# Fitting a minibinder to an arginine-rich surface

An arginine stood at the junction of this site, touching a helix end, a loop and the central helix of the starting binder. It belonged to the target, a type I restriction enzyme R protein N-terminal domain-containing protein from Nitrospirota.

Target sequence: MEEREKLVREKILEEEFIDRMHLSGVKMKVLEMLTKEKMFDPADIEIDPEFRLTLGDSEFVASIDFIVNCHSVSFMVMRCATAIESWERYIVSFARVIKDYQIPYAVVTDGDKARIIDVLKGTLAGESINRIFNKEEVLEKIKDFKKVPCPSNRLEREKRIVYAFEGIKCPTQEDPGD

Starting binder, 68 residues in three helices: QLSEEEKKKRVMKVVKDLDILGSSGDFDNDKLDIEFMKVLKEYLELKLEPSSFSEEDKKKIENKIKIL

Modelled complex:
């Protein structure tokens, strides 16, 4: 094995570690924002929840960074990412399939920028951290909220999208943005 | 047969297409979903070409390709 190949491999592993450290910092920043700026109760925030899903004969586990709950309703799923545009379609699919109703809002953020998606409408709801709902806004929106299941004719497709993104650990040469 | 530079350009284009299709703001559009899943399949096929994956990880990617 050539010395150059070893050096390249070591460099790739170093870069992967740095990316994970940066993303961990984003996640802590977002959690602090949720509890201290948006005033959510820490007890209402699920951190790194896991969900077991089935698709045909396959079982798989999907996870997300945060789910924010209000009065026993999962209201908002959140992904912390450095390239927030990259996988918005994924988080919409995640919101649609992990419960027996569609979680109504999905957020991708890097701690500075954010994209907020209205899952039930399938459209963008906002484009900045200040558009992420605070607790008071969630309480108001939940008053008229009704649980709407993912339509049966879309459910399998949404699960396929989640499964396609699920669970590959960073290989030594994978791009950070997926 | 593609050079390493040509492979890199193709991956970059596929990633760009995924970003465009995946951030459309129209998340109930069947035509966009069909294109998104087609490009996602291409992305997974391109990821499968590097030899850095374990056999277990290659099988996981192959299963994802099959269901798309």
């Amino acid at each position: 094995m050539e010395e150059r190949e070893k050096l390249v491999r070591e460099k790739i592993l170093e870069e992967e570690f740095i990316d994970r450290m940066h993303l961990s910092g984003v996640k802590m920043k977002v959690l602090e924002m949720l509890t201290k700026e948006k005033m959510f109760d820490p007890a209402d925030i699920e951190i790194d929840p896991e969900f077991r899903l089935t698709l045909g004969d396959s079982e798989f586990v999907a996870s997300i960074d945060f789910i924010v709950n209000c009065h026993s309703v999962s209201f908002m799923v959140m992904r912390c990412a450095t390239a927030i545009e990259s996988w918005e379609r994924y988080i919409v699919s995640f919101a649609r399939v992990i419960k027996d109703y569609q979680i109504p809002y999905a957020v991708v953020t890097d701690g500075d920028k954010a994209r907020i998606i209205d899952v039930l409408k399938g459209t963008l709801a906002g484009e900045s951290i200040n558009r992420i709902f605070n607790k008071e806004e969630v309480l108001e929106k939940i008053k008229d909220f009704k649980k709407v299941p993912c339509p049966s004719n879309r459910l399998e497709r949404e699960k396929r999208i989640v499964y396609a993104f699920e669970g590959i650990k960073c290989p030594t040469q994978e791009d950070p943005g997926d | 047969q593609l050079s390493e530079e040509e492979k890199k350009k193709r991956v970059m284009k596929v990633v760009k297409d995924l970003d465009i299709l995946g951030s459309s703001g129209d998340f109930d559009n069947d035509k966009l979903d069909i294109e998104f899943m087609k490009v996602l399949k291409e992305y997974l096929e391109l990821k499968l070409e590097p030899s850095s994956f374990s056999e277990e990880d290659k099988k996981k990617i192959e299963n994802k390709i099959k269901i798309l």

That arginine, Arg89, formed a basic patch with target Arg96, Arg154 and Arg157, met by binder Asp28, Asp30 and Asp33. Alongside, the binder's second and third helices covered a more hydrophobic stretch around target Ile161 and Ala164. All complexes here were models, and all outcomes were predicted from them rather than measured. Every replacement was made in the binder.

## Glutamine in place of Lys47

Lys47, in the second helix, had no lasting contact with the target. The glutamine mutant was superior by the score and became the current lead. Gln47 made no steady contact either, although binder Val15 and Tyr43 now touched target Pro171, so any benefit was probably indirect.

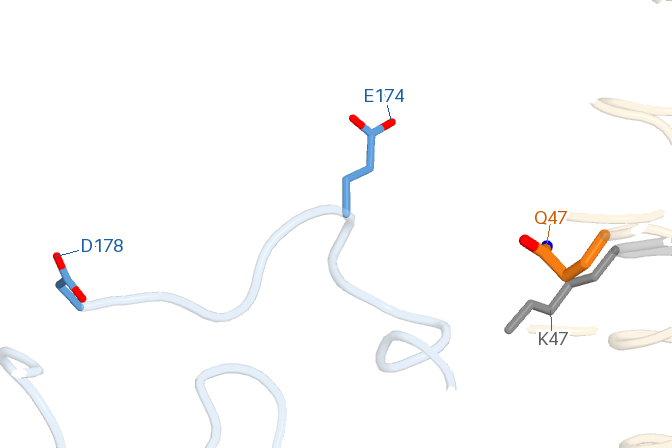
Glutamine (orange) in place of Lys47 (gray), with target Glu174 and Asp178 (blue). Here and below, any dashes link polar atoms that lie close in one sampled model; only those that persist from model to model count as bonds in the text.

## Threonine, tyrosine, glutamine and valine in place of Asp19, Gly22, Phe27 and Ile67

In the first helix, Asp19 hydrogen-bonded to target Ser86, and Gly22 to the Arg89 backbone. The loop residue Phe27 nestled against target Val92, Ile117 and Gly122, while third-helix Ile67 touched Leu55, Arg160 and Tyr163. The predicted loss was large, and the mutant was dropped. No reliable pose emerged. Putting a polar amide into the ring's hydrophobic niche may have contributed, but no replacement was isolated.

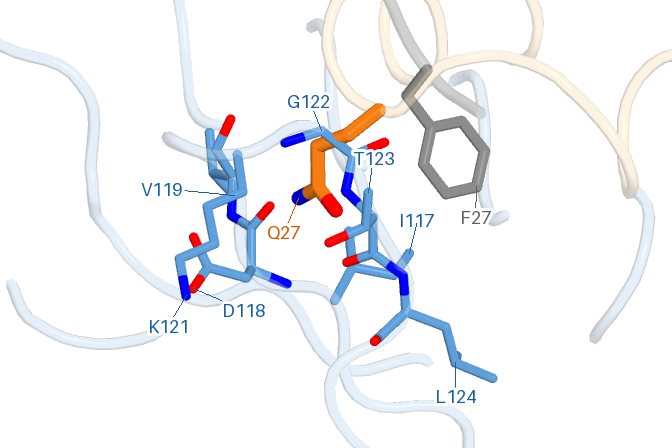
Glutamine in place of Phe27, overlaid on the earlier pose, with target Ile117, Gly122 and Thr123.

## Isoleucine and alanine in place of Lys64 and Ile67

Lys64, in the third helix, hydrogen-bonded to the target backbone at Tyr163 and Glu166, a turn away from Ile67. Predicted affinity was essentially unchanged, and the current lead stayed. Ile64 lay against target Tyr163 and Ala164, while Ala67 lost Leu55 but kept its backbone bond to Arg160. New packing, including binder Leu44 on target Ala164, may have offset the losses.

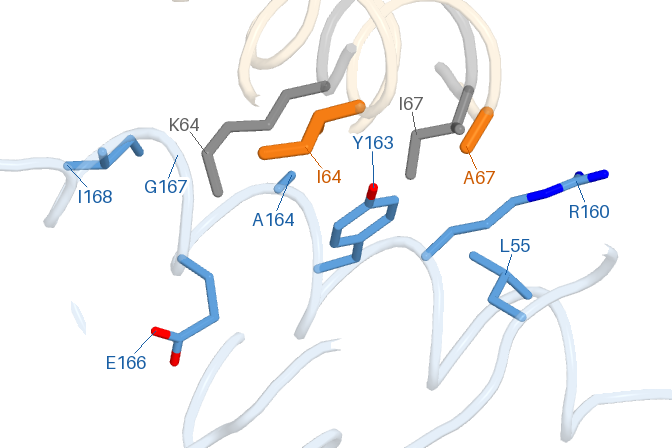
Isoleucine and alanine in place of Lys64 and Ile67, with target Leu55, Arg160, Tyr163 and Ala164.

## Glycine in place of Met37

Met37 reached from the second helix to target Arg157, Arg160 and Ile161. With glycine, predicted affinity was far lower, and the mutant, lacking a dependable pose, was discarded. Glycine probably both emptied a packing site and loosened the helix.

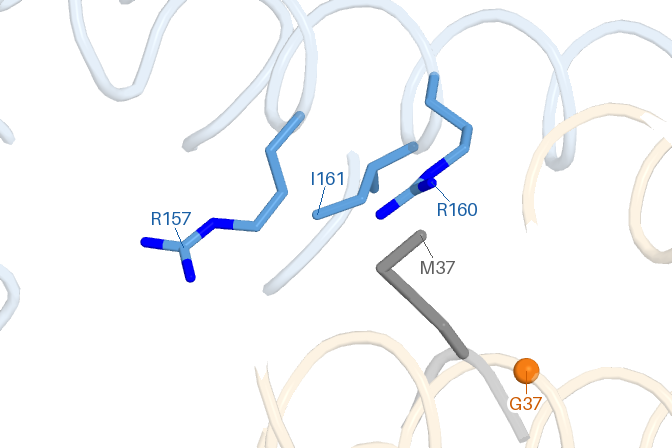
Glycine in place of Met37, with target Arg157, Arg160 and Ile161.

## Asparagine in place of Asp57

Asp57 sat early in the third helix without a steady target partner. This mutant was far inferior by the score and was not kept. It could not be placed with confidence, and the contacts offered no explanation.

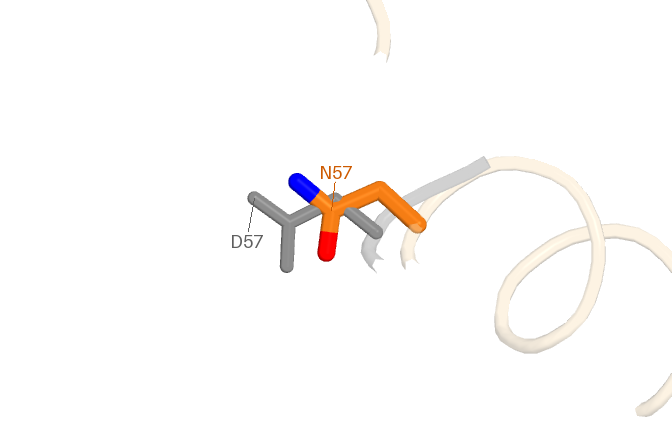
Asparagine in place of Asp57, overlaid on the earlier pose, with no target residue nearby.

## Tyrosines in place of Ser23 and Asp33

Ser23 touched target Glu85 from the loop, and second-helix Asp33 formed salt bridges with Arg89, Arg154 and Arg157. A large predicted loss left the current lead standing. Tyr23 met target Arg115, and Tyr33 leaned on Arg157 and Ile161. Losing the carboxylate among those arginines was the likeliest cost, though Tyr23 may have shared the blame.

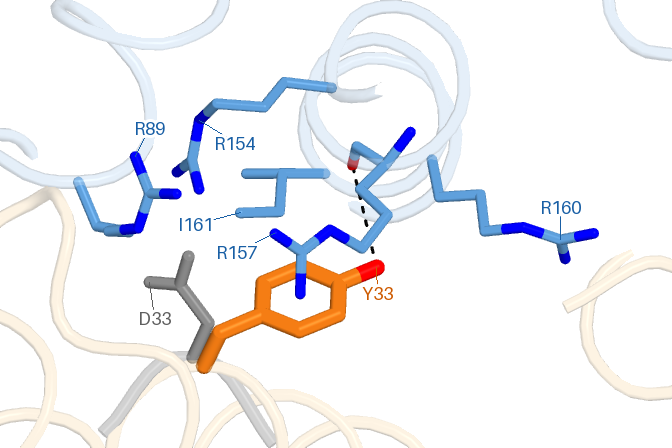
Tyrosine in place of Asp33, with target Arg89, Arg154 and Arg157.

## Alanine, asparagine, arginine and valine in place of Ser23, Asp28, Tyr43 and Lys64

Asp28 paired with target Arg96 and Arg154, and Tyr43 rested on Ile168 and Pro171. Ser23 touched target Glu85, and Lys64 held the target backbone. Predicted affinity fell sharply, and the set was abandoned. No trustworthy pose resulted, but removing an acid and adding a base plausibly suited this arginine-rich site poorly.

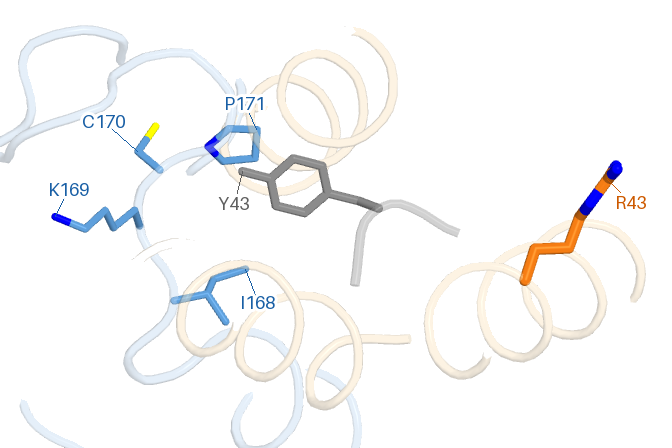
Arginine in place of Tyr43, overlaid on the earlier pose, with target Ile168 and Pro171.

## Tyrosines in place of Phe27 and Phe36, lysine and isoleucine in place of Ser52 and Lys64

Phe27 occupied its niche, and second-helix Phe36 touched target Arg89 and Phe165. Ser52, in the following loop, had no steady partner, while Lys64 bonded to the target backbone. The combination brought a predicted gain and was carried forward.

Tyr27 stayed in the niche and hydrogen-bonded to target Glu88, and Tyr36 met Arg89 and Ile161. Lys52 made a backbone bond with target Gln173, and Ile64 covered Tyr163 and Ala164. Adding hydrogen bonds while retaining aromatic packing probably helped, though no single replacement could be credited.

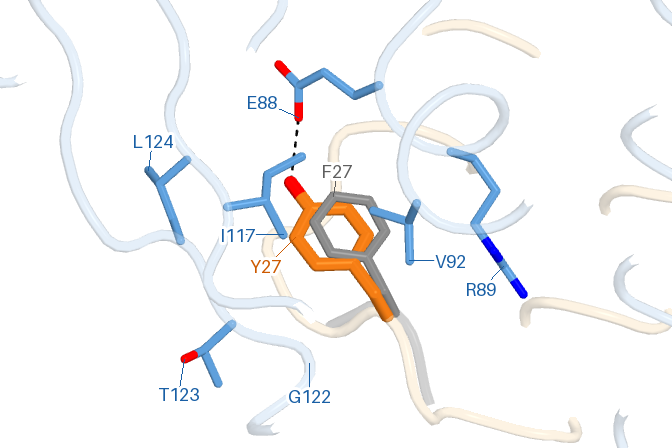
Tyrosine in place of Phe27, with target Glu88, Val92, Ile117 and Gly122.

## Glutamate, leucine, asparagine and alanine in place of Lys31, Met37, Asp57 and Ile67

Second-helix Lys31 had no steady contact, and Asp57 now touched target Cys170. Met37 and Ile67 both lay against target Arg160. Predicted affinity was higher, making this the current lead.

Leu37 kept methionine's partners, supplying the bulk glycine had lacked, while Ala67 retained target Tyr163. Glu31 found no partner but may have complemented the basic patch from a distance. Asn57 remained on target Cys170, so its earlier failure apparently depended on the surrounding sequence.

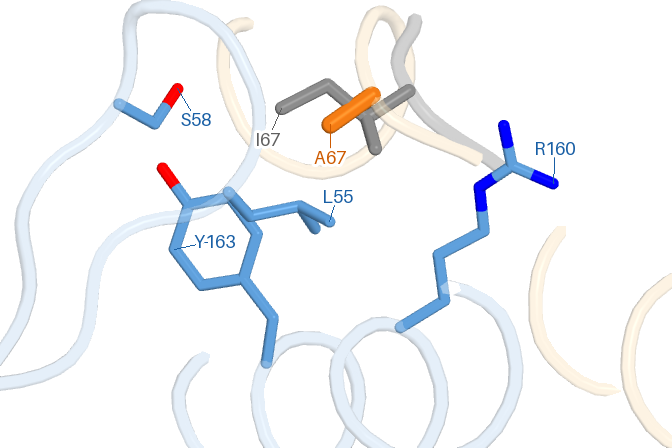
Alanine in place of Ile67, with target Leu55, Arg160 and Tyr163.

## Alanine and leucine in place of Val39 and Pro50

Neither of these second-helix residues consistently touched the target. The mutant proved superior by the score, and both replacements were retained. Both positions stayed off the interface, but the binder's Tyr27 backbone gained a hydrogen bond to target Arg154. Alanine and leucine favor helices more than valine and proline do, so the scaffold may have been steadier.

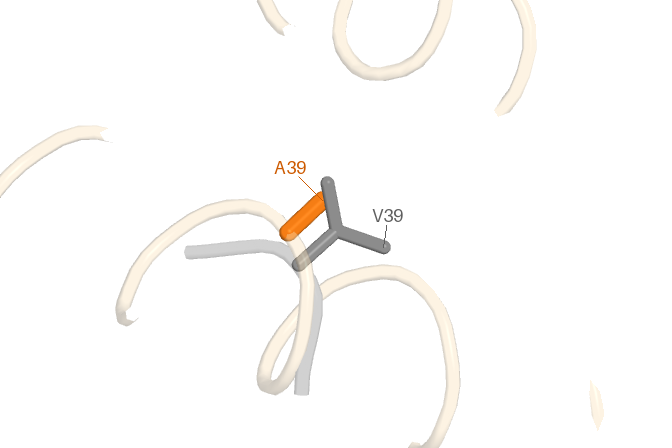
Alanine in place of Val39, with no target residue nearby.

## Asparagine and serine in place of Gly22 and Phe53

Gly22 bonded to the target's Arg89 backbone, and the loop residue Phe53 spanned target Cys170, Pro171 and Thr172. The pair was rejected after a large predicted loss. Asn22 only grazed the target, Ser53 bonded to the Pro171 backbone, and binder Lys52 lost its bond to target Gln173. The new hydrogen bond apparently could not make up for disruption at both sites.

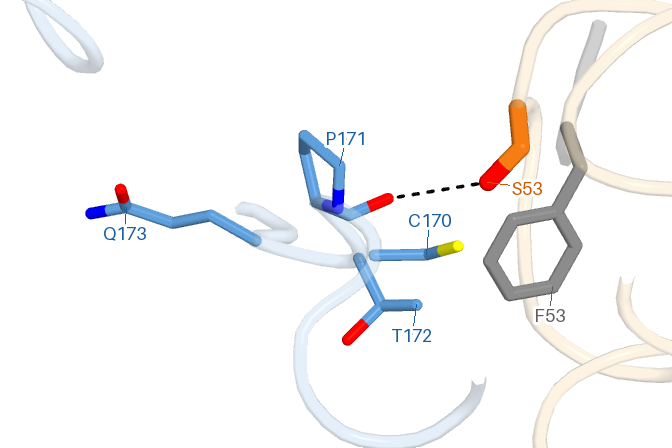
Serine in place of Phe53, with target Cys170, Pro171 and Thr172.

## Leucine and lysine in place of Tyr43 and Asn63

Tyr43 rested on target Ile168, while third-helix Asn63 merely brushed Tyr163. The mutant was about level by the score and was not adopted. Leu43 preserved the Ile168 contact and Lys63 remained peripheral, suggesting some latitude at both positions.

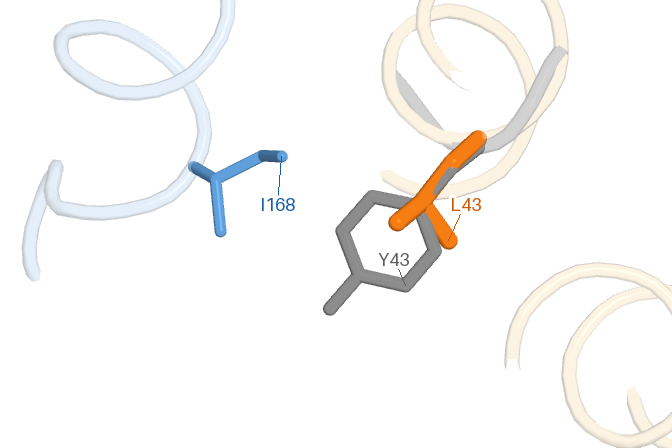
Leucine in place of Tyr43, with target Ile168.

## Arginine in place of Leu44

Leu44, in the second helix, covered target Ala164, Gly167 and Ile168. Arginine left predicted affinity much lower, so leucine stayed. Arg44 gained a salt bridge to target Asp175 but left Ala164, and binder Tyr36 and Leu40 each lost some packing. The hydrophobic fit was probably worth more than the ion pair.

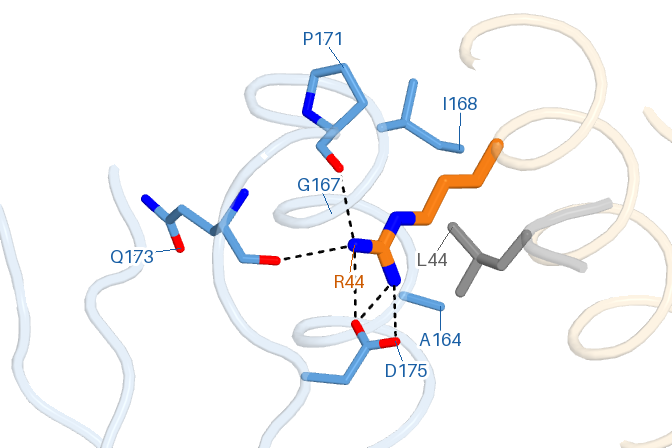
Arginine in place of Leu44, with target Ala164, Ile168 and Asp175.

## Histidine in place of Gly22

Gly22, the backbone partner of target Arg89, was now changed alone. The mutant was inferior by the score and was set aside. His22 touched target Ser86, but the backbone bond vanished, as did binder Asp19's bond to Ser86. As with asparagine, a side chain here probably prevented close approach.

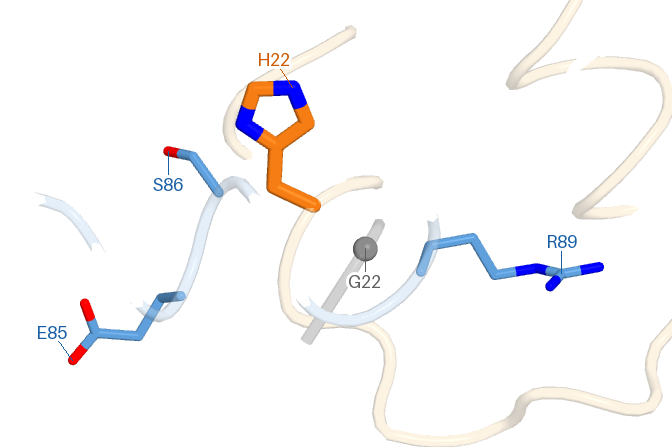
Histidine in place of Gly22, with target Glu85, Ser86 and Arg89.

## Histidine, leucine, valine and arginine in place of Tyr27, Phe53, Ile64 and Leu68

Tyr27 filled the niche beside target Glu88, and Phe53 covered Pro171. Ile64 touched target Tyr163 and Glu166, and terminal Leu68 met Arg160 and Ala164. The predicted loss was severe, and the current lead held. No credible pose was found. Smaller packing groups and a positive charge beside target Arg160 were possible, inseparable causes.

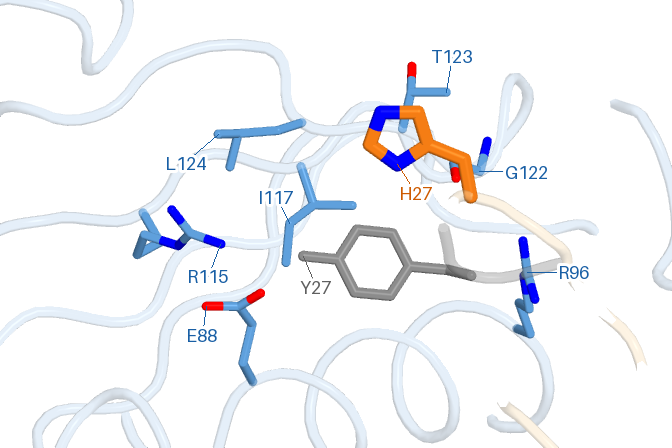
Histidine in place of Tyr27, overlaid on the earlier pose, with target Glu88, Ile117 and Gly122.

## What the target wants

The best design was the mutant that added Ala39 and Leu50. It was far superior to the start by the score, with a confidently modeled interface.

Final sequence: QLSEEEKKKRVMKVVKDLDILGSSGDYDNDELDIEYLKALKEYLELQLELSKFSEENKKKIENIIKAL

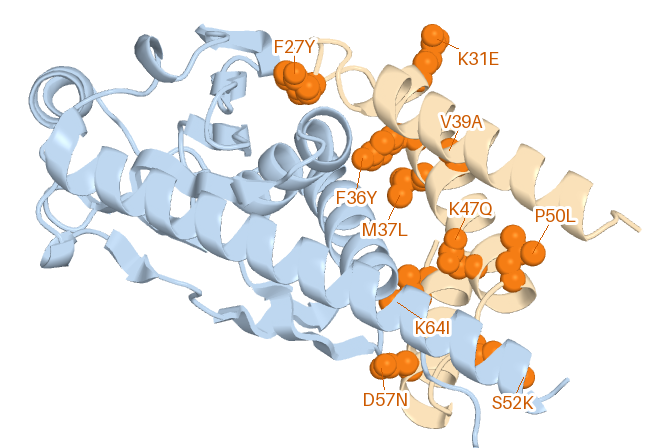
The final complex, with the target pale blue, the binder pale orange and side chains changed from the start as orange spheres.

The predictions favored a binder with aspartates at 28, 30 and 33 facing the target's arginines, and an aromatic ring at 27 against target Val92 and Ile117, where tyrosine also reached Glu88. Glycine at 22 appeared to let the backbones meet.

They also favored hydrophobic side chains at binder positions 36, 37, 40 and 44 along the target helix bearing Ile161 and Ala164, supported by Ile64 and Leu68, with phenylalanine at 53 over target Pro171. They argued against bulk at 22, glycine at 37 and arginine at 44. Less certainly, since these came in combinations, they disfavored losing the acids at 28 and 33 or the large rings at 27 and 53.